# Minibinder variants against an Oceanospirillales aspartate/glutamate leucyltransferase

Target, aspartate/glutamate leucyltransferase from Oceanospirillales: MHSRTFRLFQPTDTHSCSYLNDRDARSTYVDPGEELDQQSLTLLSLNGFRRSGRLLYRPDCPGCSACQSVRLRLSDFKASRNQRRILRRNQDLRLSVAKPMQAEAGCYALFERYINTRHADGDMYPASREQFADFLLSDFGTSRFLLAHRDGELVACMVFDLLLDGVSSVYCFYAPEEEKRSLGTFMILCLNQLAQGLLLPYNYLGYYVEGSRKMDYKANFSPLEAWNGHYWQPLTE

Starting binder: MKEEKYFSKEQRKKFDSGEGPPLQELPLELFNLMKSKGRKKRYQKIINALEGVKKFFSEEEWEEFKKEKKEILEELYLKN

Co-folded model of the target and the binder:
Amino acid sequence: MHSRTFRLFQPTDTHSCSYLNDRDARSTYVDPGEELDQQSLTLLSLNGFRRSGRLLYRPDCPGCSACQSVRLRLSDFKASRNQRRILRRNQDLRLSVAKPMQAEAGCYALFERYINTRHADGDMYPASREQFADFLLSDFGTSRFLLAHRDGELVACMVFDLLLDGVSSVYCFYAPEEEKRSLGTFMILCLNQLAQGLLLPYNYLGYYVEGSRKMDYKANFSPLEAWNGHYWQPLTE
Amino acid sequence: MKEEKYFSKEQRKKFDSGEGPPLQELPLELFNLMKSKGRKKRYQKIINALEGVKKFFSEEEWEEFKKEKKEILEELYLKN
């Protein structure tokens, strides 16, 4: 039986929550000096941690437990009628997997358009190559880019980690003019198909915050499980 | 990554005191996938399933991915 102890850092200071008004937010971090690999990320993900660049963290907000790390149980996942319609709508797209450095040049241009067009009010605006590299190119040998091309033109990218027990959805960005395609949902569905083909039990979807519009799309996938600080339990409703 | 970006001296003292939960052993659900009875059958089922995801890879990336995945699966299912 394999185990590992990680050194954790808990900042004392809080900041304003990005998801809920009038809430203080804080995260627990894995010591950035820890050497991490696929097994480490699997263990951290099993314990509710999420990766952003080279940072591993989970919520540690005082007096708030609204942010829930969620994962989709793939053995019981079936695409809904609407999700199957989204898959058919995008049948003209060609999917491929690449390592981060193989995809860098084409993906940055799409990332820049996505951030600057759809997320100008967010923490990543304005887009930069340094931010892209730190956030999405930096990894522990675990990241892959799932790419969708229309006639050779890149229209969507899902950045994910390949874990021992699943895939972990890190970030998705897509052509902002293609809203009718529902590319965010489409790329999650494609990642589910890849993981199901590998017989992996989970797709880790990051945080779900009930009442946040930015996170509502995750509730459309079923069955979800949520980390409660000690174990994974069904996310009802 | 420089330590000062994340840690003040006060925070470093707190961290060095061992605060925070250690992460534990490999979870039982991974071990359930590796149950001793049928381990070779499970390994072979996963190996056979790999061909179904080949469509997501270029030829060069597929050969590398397949090699890496096989090594991991051998360690998980065959070595013990």

All structures and binding outcomes here are computational predictions, and none comes from an assay.

## The loop after helix 1, and helices 3 and 4

The first step was p.Glu19Gln, and the binder ended up with about the same predicted binding. Neither glutamate nor its uncharged counterpart kept a contact with the target from this loop position, so the charge probably mattered little. The starting design was retained.

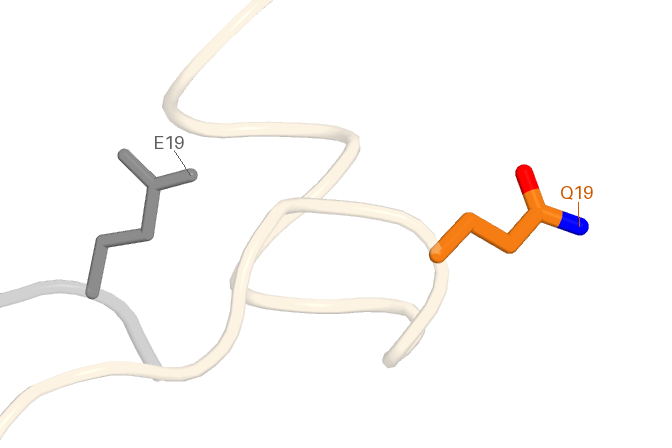
The p.Glu19Gln site, with the old side chain gray and the new one orange; target residues, blue in other close-ups, are too distant to appear. Each close-up shows one of several predicted models, with close polar atoms joined by dashes; some don't hold up in repeat predictions, and the text doesn't count them.

Benchmarked against the starting design, p.Glu19Tyr/p.Glu68Tyr ranked far lower for predicted binding and was dropped. The variant could not be placed reliably on the target. Glu68, in binder helix 4, had formed a salt bridge with target Arg144, which tyrosine cannot replace. That loss is the likelier cause, although neither mutation was tested alone.

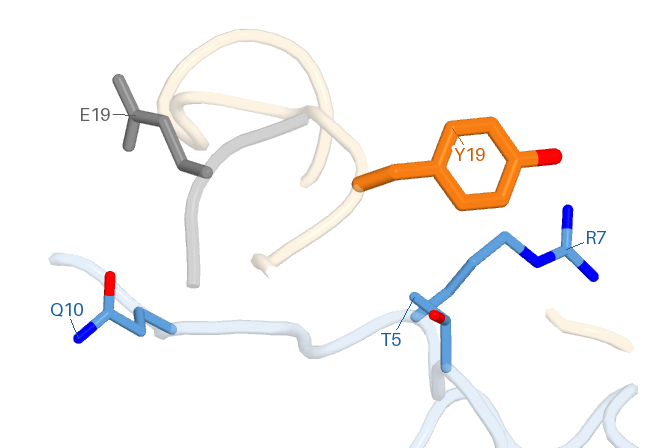
The p.Glu19Tyr mutation, overlaid on the earlier pose beside target Thr5, Arg7 and Gln10.

With p.Ile46Met, the computed strength of binding grew, making this the best design so far. Both side chains rested against target Leu199 from helix 3, but flexible, unbranched methionine may have fitted it better. Elsewhere, binder Leu30 picked up target Leu43, and binder Phe56 added packing against target Val97.

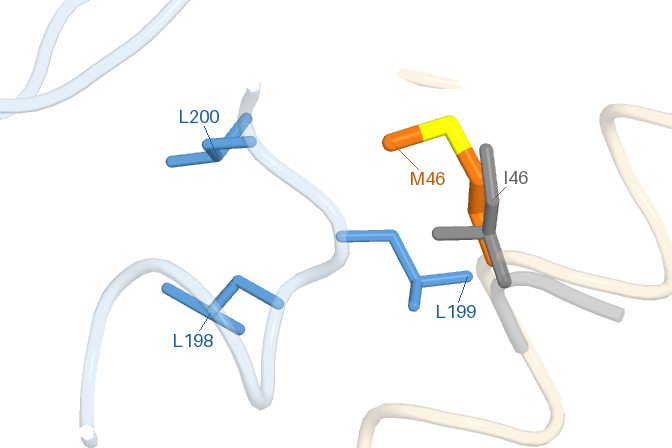
The p.Ile46Met mutation beside target Leu198, Leu199 and Leu200.

In silico, the affinity of p.Pro22Tyr was on par with the best design so far. The loop proline had no lasting partner, whereas tyrosine lay against target Thr5 and Arg7. Other contacts disappeared, including binder Leu30 with target Leu43, perhaps cancelling the gain. Pro22 stayed.

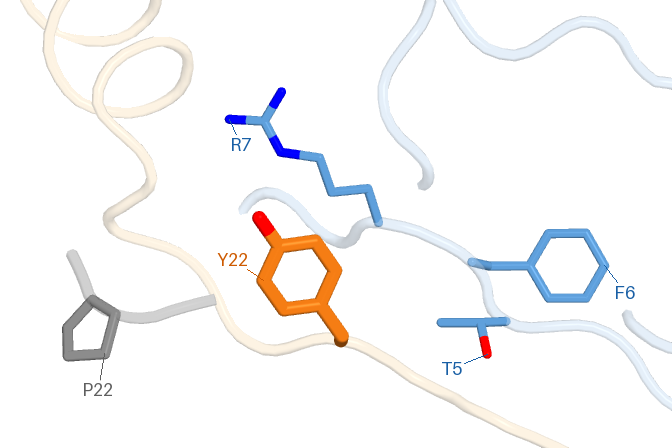
The p.Pro22Tyr mutation with target Thr5, Phe6 and Arg7.

The next step, p.Lys69Arg, was predicted to stabilize binding and was carried forward with Met46. Lysine in helix 4 had only grazed target Leu200, and arginine grazed both Leu198 and Leu200. Its broader guanidinium group might cover the edge of this hydrophobic patch, but such faint contacts do not really explain the gain.

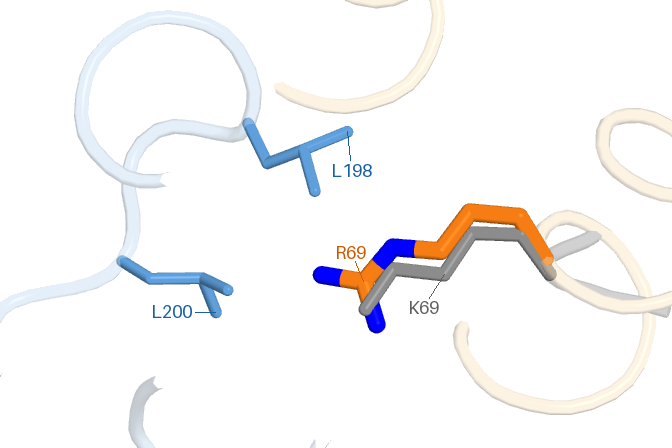
The p.Lys69Arg mutation near target Leu198 and Leu200.

## The binder's strand and the loop leading into it

The modelled effect of p.Gln24Lys on binding was neutral. Glutamine had made no persistent contact, while lysine paired its backbone with target Leu8 and leaned on target Gln10. Backbone hydrogen bonds need no particular side chain, so lysine itself may have offered little. It was not kept.

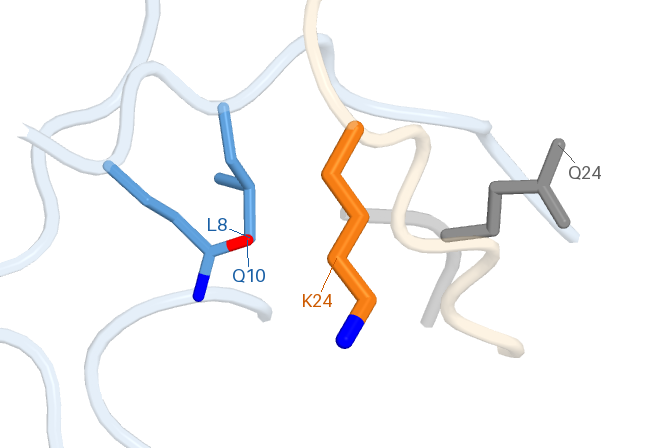
The p.Gln24Lys mutation with target Leu8 and Gln10.

As for p.Gly20Asp, the binder was predicted to bind about as well as before, and glycine remained. Aspartate added a charge and restricted the loop's backbone, but neither residue engaged the target, which probably explains the tolerance.

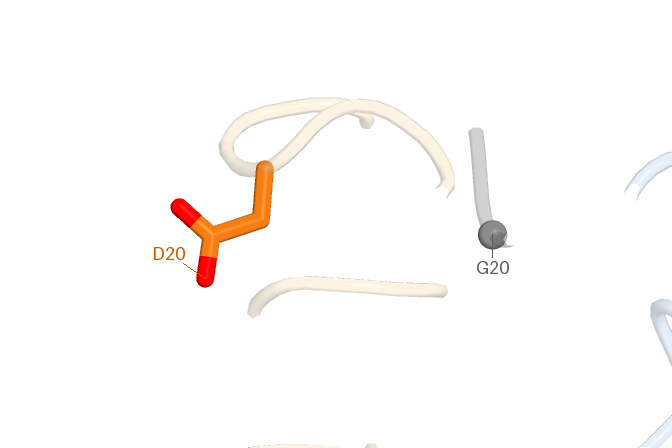
The p.Gly20Asp site, with no target residue near enough to draw.

Compared with the best design so far, p.Leu23Tyr ranked about equally for predicted binding. The loop leucine had no regular partner, and tyrosine settled against target Arg7. Aromatic rings often suit arginine, but binder Phe65 also lost its contact with target Leu162, possibly offsetting any benefit. The mutation was set aside.

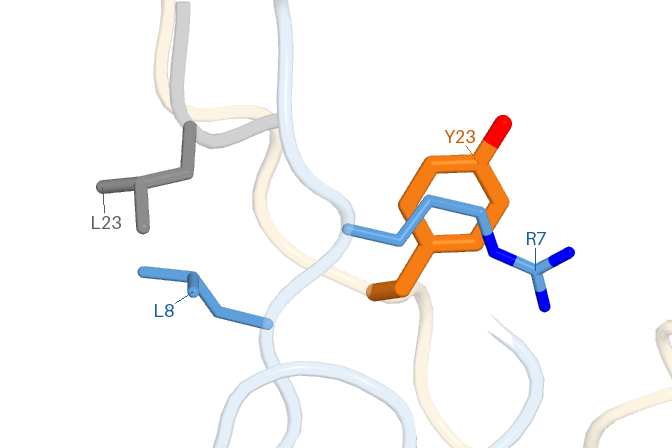
The p.Leu23Tyr mutation beside target Arg7 and Leu8.

For p.Pro21Asp, the computed strength of binding persisted. Proline had no stable contact in the best design so far, whereas aspartate touched target Phe9 and Gln10 and hydrogen-bonded to the Gln10 backbone. The cost of stripping water from a carboxylate may have balanced that bond. Proline was retained.

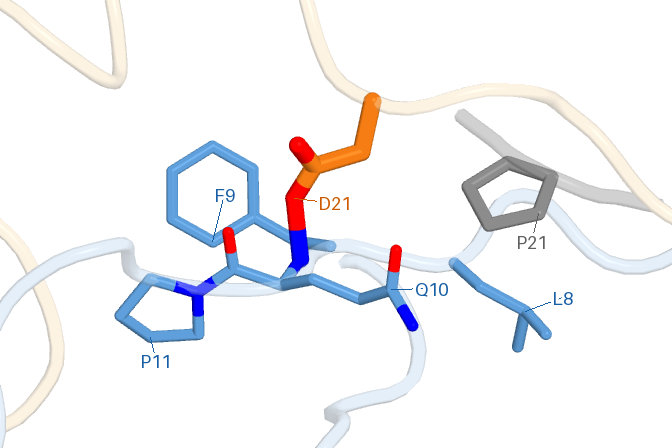
The p.Pro21Asp mutation with target Leu8, Phe9, Gln10 and Pro11.

## The binder's N-terminal loop and helix 1

The calculated affinity of p.Tyr6Phe roughly matched the best design so far, which stayed unchanged. Both rings sat against target Tyr29 and Leu55, suggesting that the hydroxyl on this loop residue was dispensable.

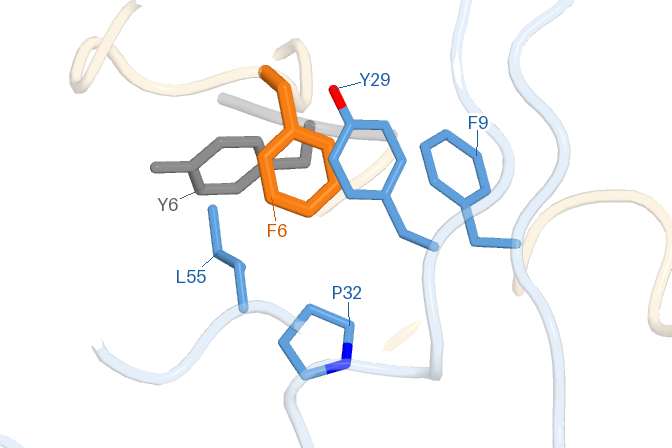
The p.Tyr6Phe mutation among target Phe9, Tyr29, Pro32 and Leu55.

For p.Arg12Pro/p.Asp16Asn, the predicted verdict was neutral. In helix 1, Arg12's salt bridge to target Asp31 gave way to a proline contact with target Leu55, and Asn16 brushed target Pro32 where aspartate had had no partner. Proline tends to disrupt helices, and the binder shifted, with its Met1 reaching target Tyr114, Gly184 and Ile188. The tie may therefore reflect a different arrangement of contacts. Neither mutation was kept.

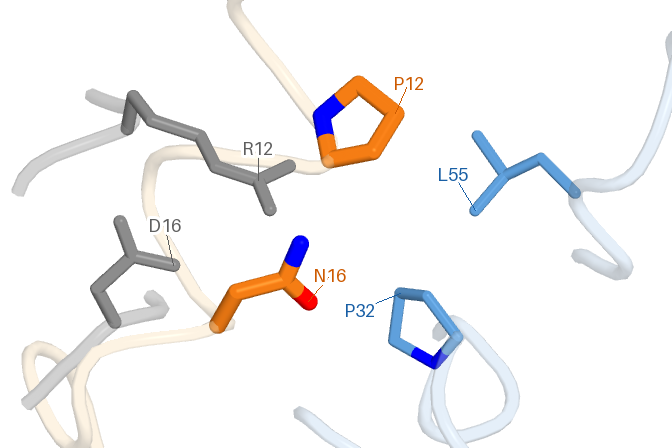
The p.Arg12Pro/p.Asp16Asn mutations with target Pro32 and Leu55.

The computed effect of p.Phe15Met on binding was neutral too. Phenylalanine in helix 1 had met target Phe9, and methionine kept that contact while extending to Gln10 and Pro11. A flexible hydrophobic chain apparently served as well as the ring. Phe15 stayed.

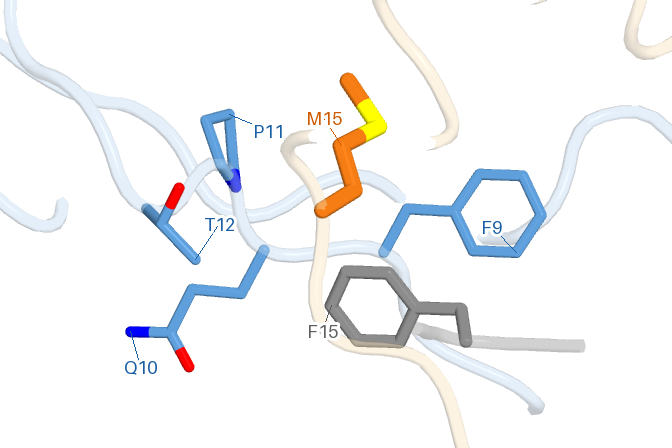
The p.Phe15Met mutation beside target Phe9, Gln10, Pro11 and Thr12.

## The target's hydrophobic patch and N-terminal segment

With p.Gln11Ala/p.Phe57Ile, the binder ended up with weaker predicted binding, and both mutations were discarded. Alanine in helix 1 gave up glutamine's light contacts with target Phe9, Pro11 and Thr12. In the loop after helix 3, isoleucine still met target Val97, as phenylalanine had. Elsewhere, binder Tyr6 lost target Leu55 and binder Phe65 lost target Leu162. Poorer hydrophobic packing is a plausible cause, but neither mutation can be singled out.

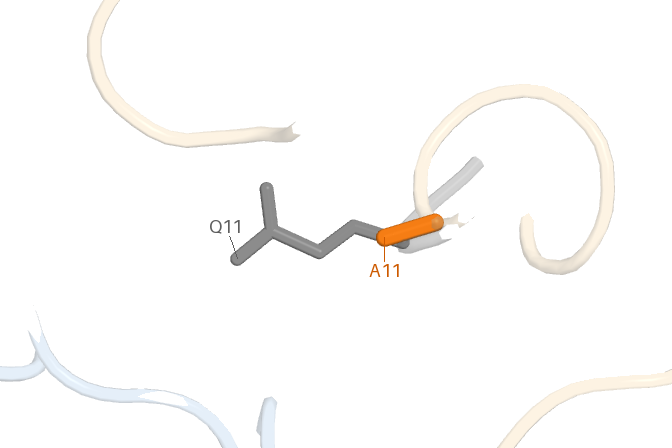
The p.Gln11Ala site, with no target residue within drawing distance.

Set against the best design so far, p.Glu25Asp ranked about level for modelled binding and was not adopted. The shorter acid touched and hydrogen-bonded to target Thr5, whereas glutamate had held no contact from this strand position. That bond may simply have replaced one with water.

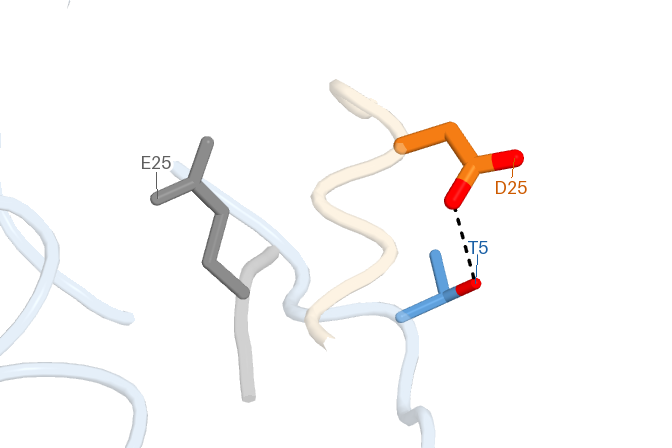
The p.Glu25Asp mutation next to target Thr5.

For p.Phe65Val, the predicted strength of binding shrank sharply, and no dependable model of the complex emerged. Phenylalanine had reached from helix 4 to target Leu162 and Leu198. Valine is much shorter and less suited to helices, so it probably left a gap, and may also have loosened the binder's own fold. Phe65 was retained.

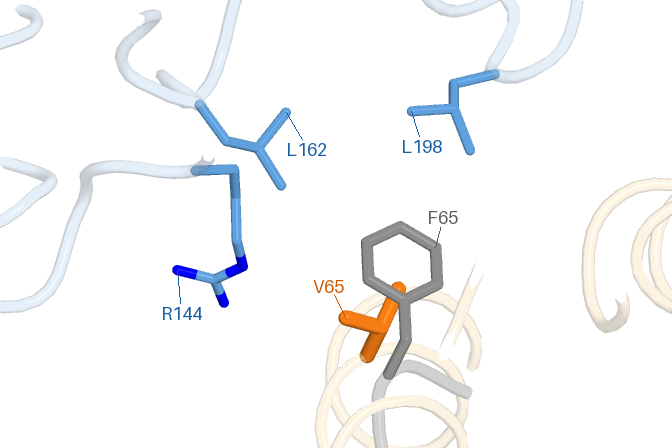
The p.Phe65Val mutation, overlaid on the earlier pose beside target Arg144, Leu162 and Leu198.

In silico, p.Glu64Met had about the same affinity as the best design so far and was left out. Glutamate in helix 4 had formed a salt bridge with target Lys99, which methionine only skimmed. This charge pair apparently contributed little, as is common for surface salt bridges.

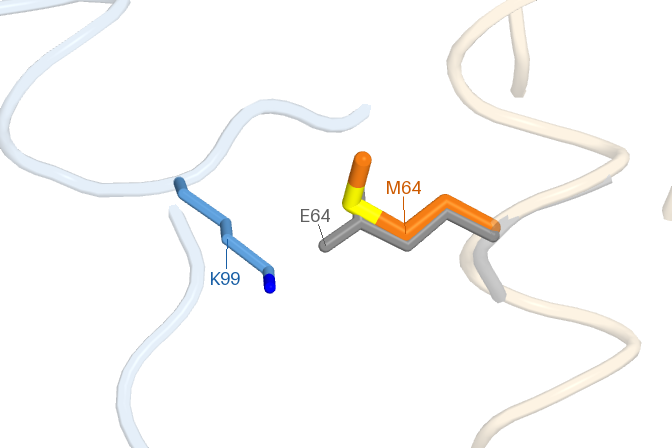
The p.Glu64Met mutation near target Lys99.

The p.Leu23Pro/p.Trp62Tyr step was predicted to stabilize binding, and both mutations were kept. Unlike leucine, Pro23 rested on target Thr5, while position 62 in helix 4 had no sustained target contact before or after. Binder Lys5 also gained salt bridges to target Glu130 and Asp134, and binder Phe7 reached target Leu55. Proline may have stiffened the approach to the strand, or tyrosine may have adjusted the binder's internal packing; their contributions were not separated.

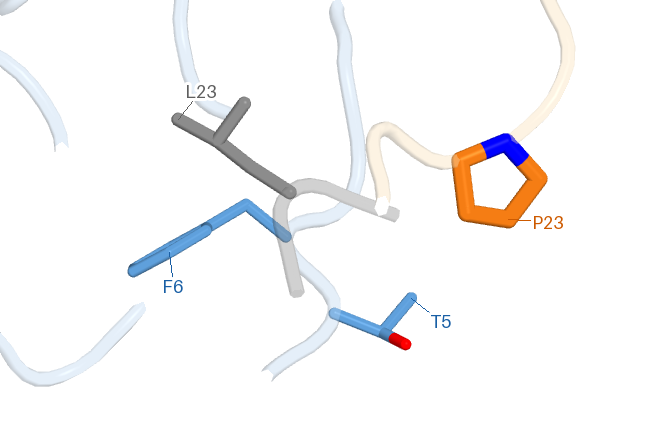
The p.Leu23Pro mutation beside target Thr5 and Phe6.

## The whole interface

The best design overall carried p.Leu23Pro/p.Ile46Met/p.Trp62Tyr/p.Lys69Arg. It ranked far above the start for predicted binding, and its interface was modelled with confidence.

Its sequence: MKEEKYFSKEQRKKFDSGEGPPPQELPLELFNLMKSKGRKKRYQKMINALEGVKKFFSEEEYEEFKKERKEILEELYLKN

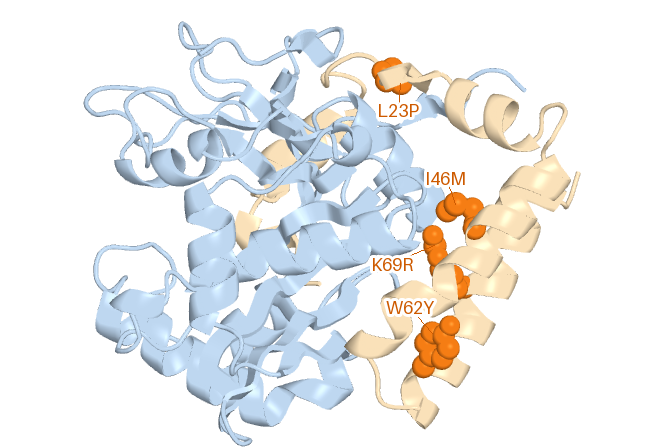
The whole final complex, with the target pale blue, the binder pale orange and the side chains that differ from the start as orange spheres.

The predictions favor generous hydrophobic coverage of the target's leucine-rich patch. That means a large side chain such as phenylalanine at binder position 65 against target Leu162 and Leu198, and methionine over isoleucine at 46 against target Leu199. Binder Val53, Phe56 and Phe57 extended this surface across target Leu194 and Val97. At its rim, the predictions favor arginine over lysine at 69 and, less certainly, an acid at 68 facing target Arg144.

Along the target's N-terminal segment, binder Gln24, Leu26 and Leu28 paired their backbones with target Phe6, Arg4 and His2, while binder Phe7 and Phe15 gathered around target Phe9. The models favor preserving this arrangement, with a hydrophobic residue at 15, and taking Pro23 together with Tyr62.

The changes to avoid are valine at binder position 65 and the combinations p.Glu19Tyr/p.Glu68Tyr and p.Gln11Ala/p.Phe57Ile. Extra contacts alone were a poor guide: several single mutations across binder positions 21 to 25 added them without improving predicted binding.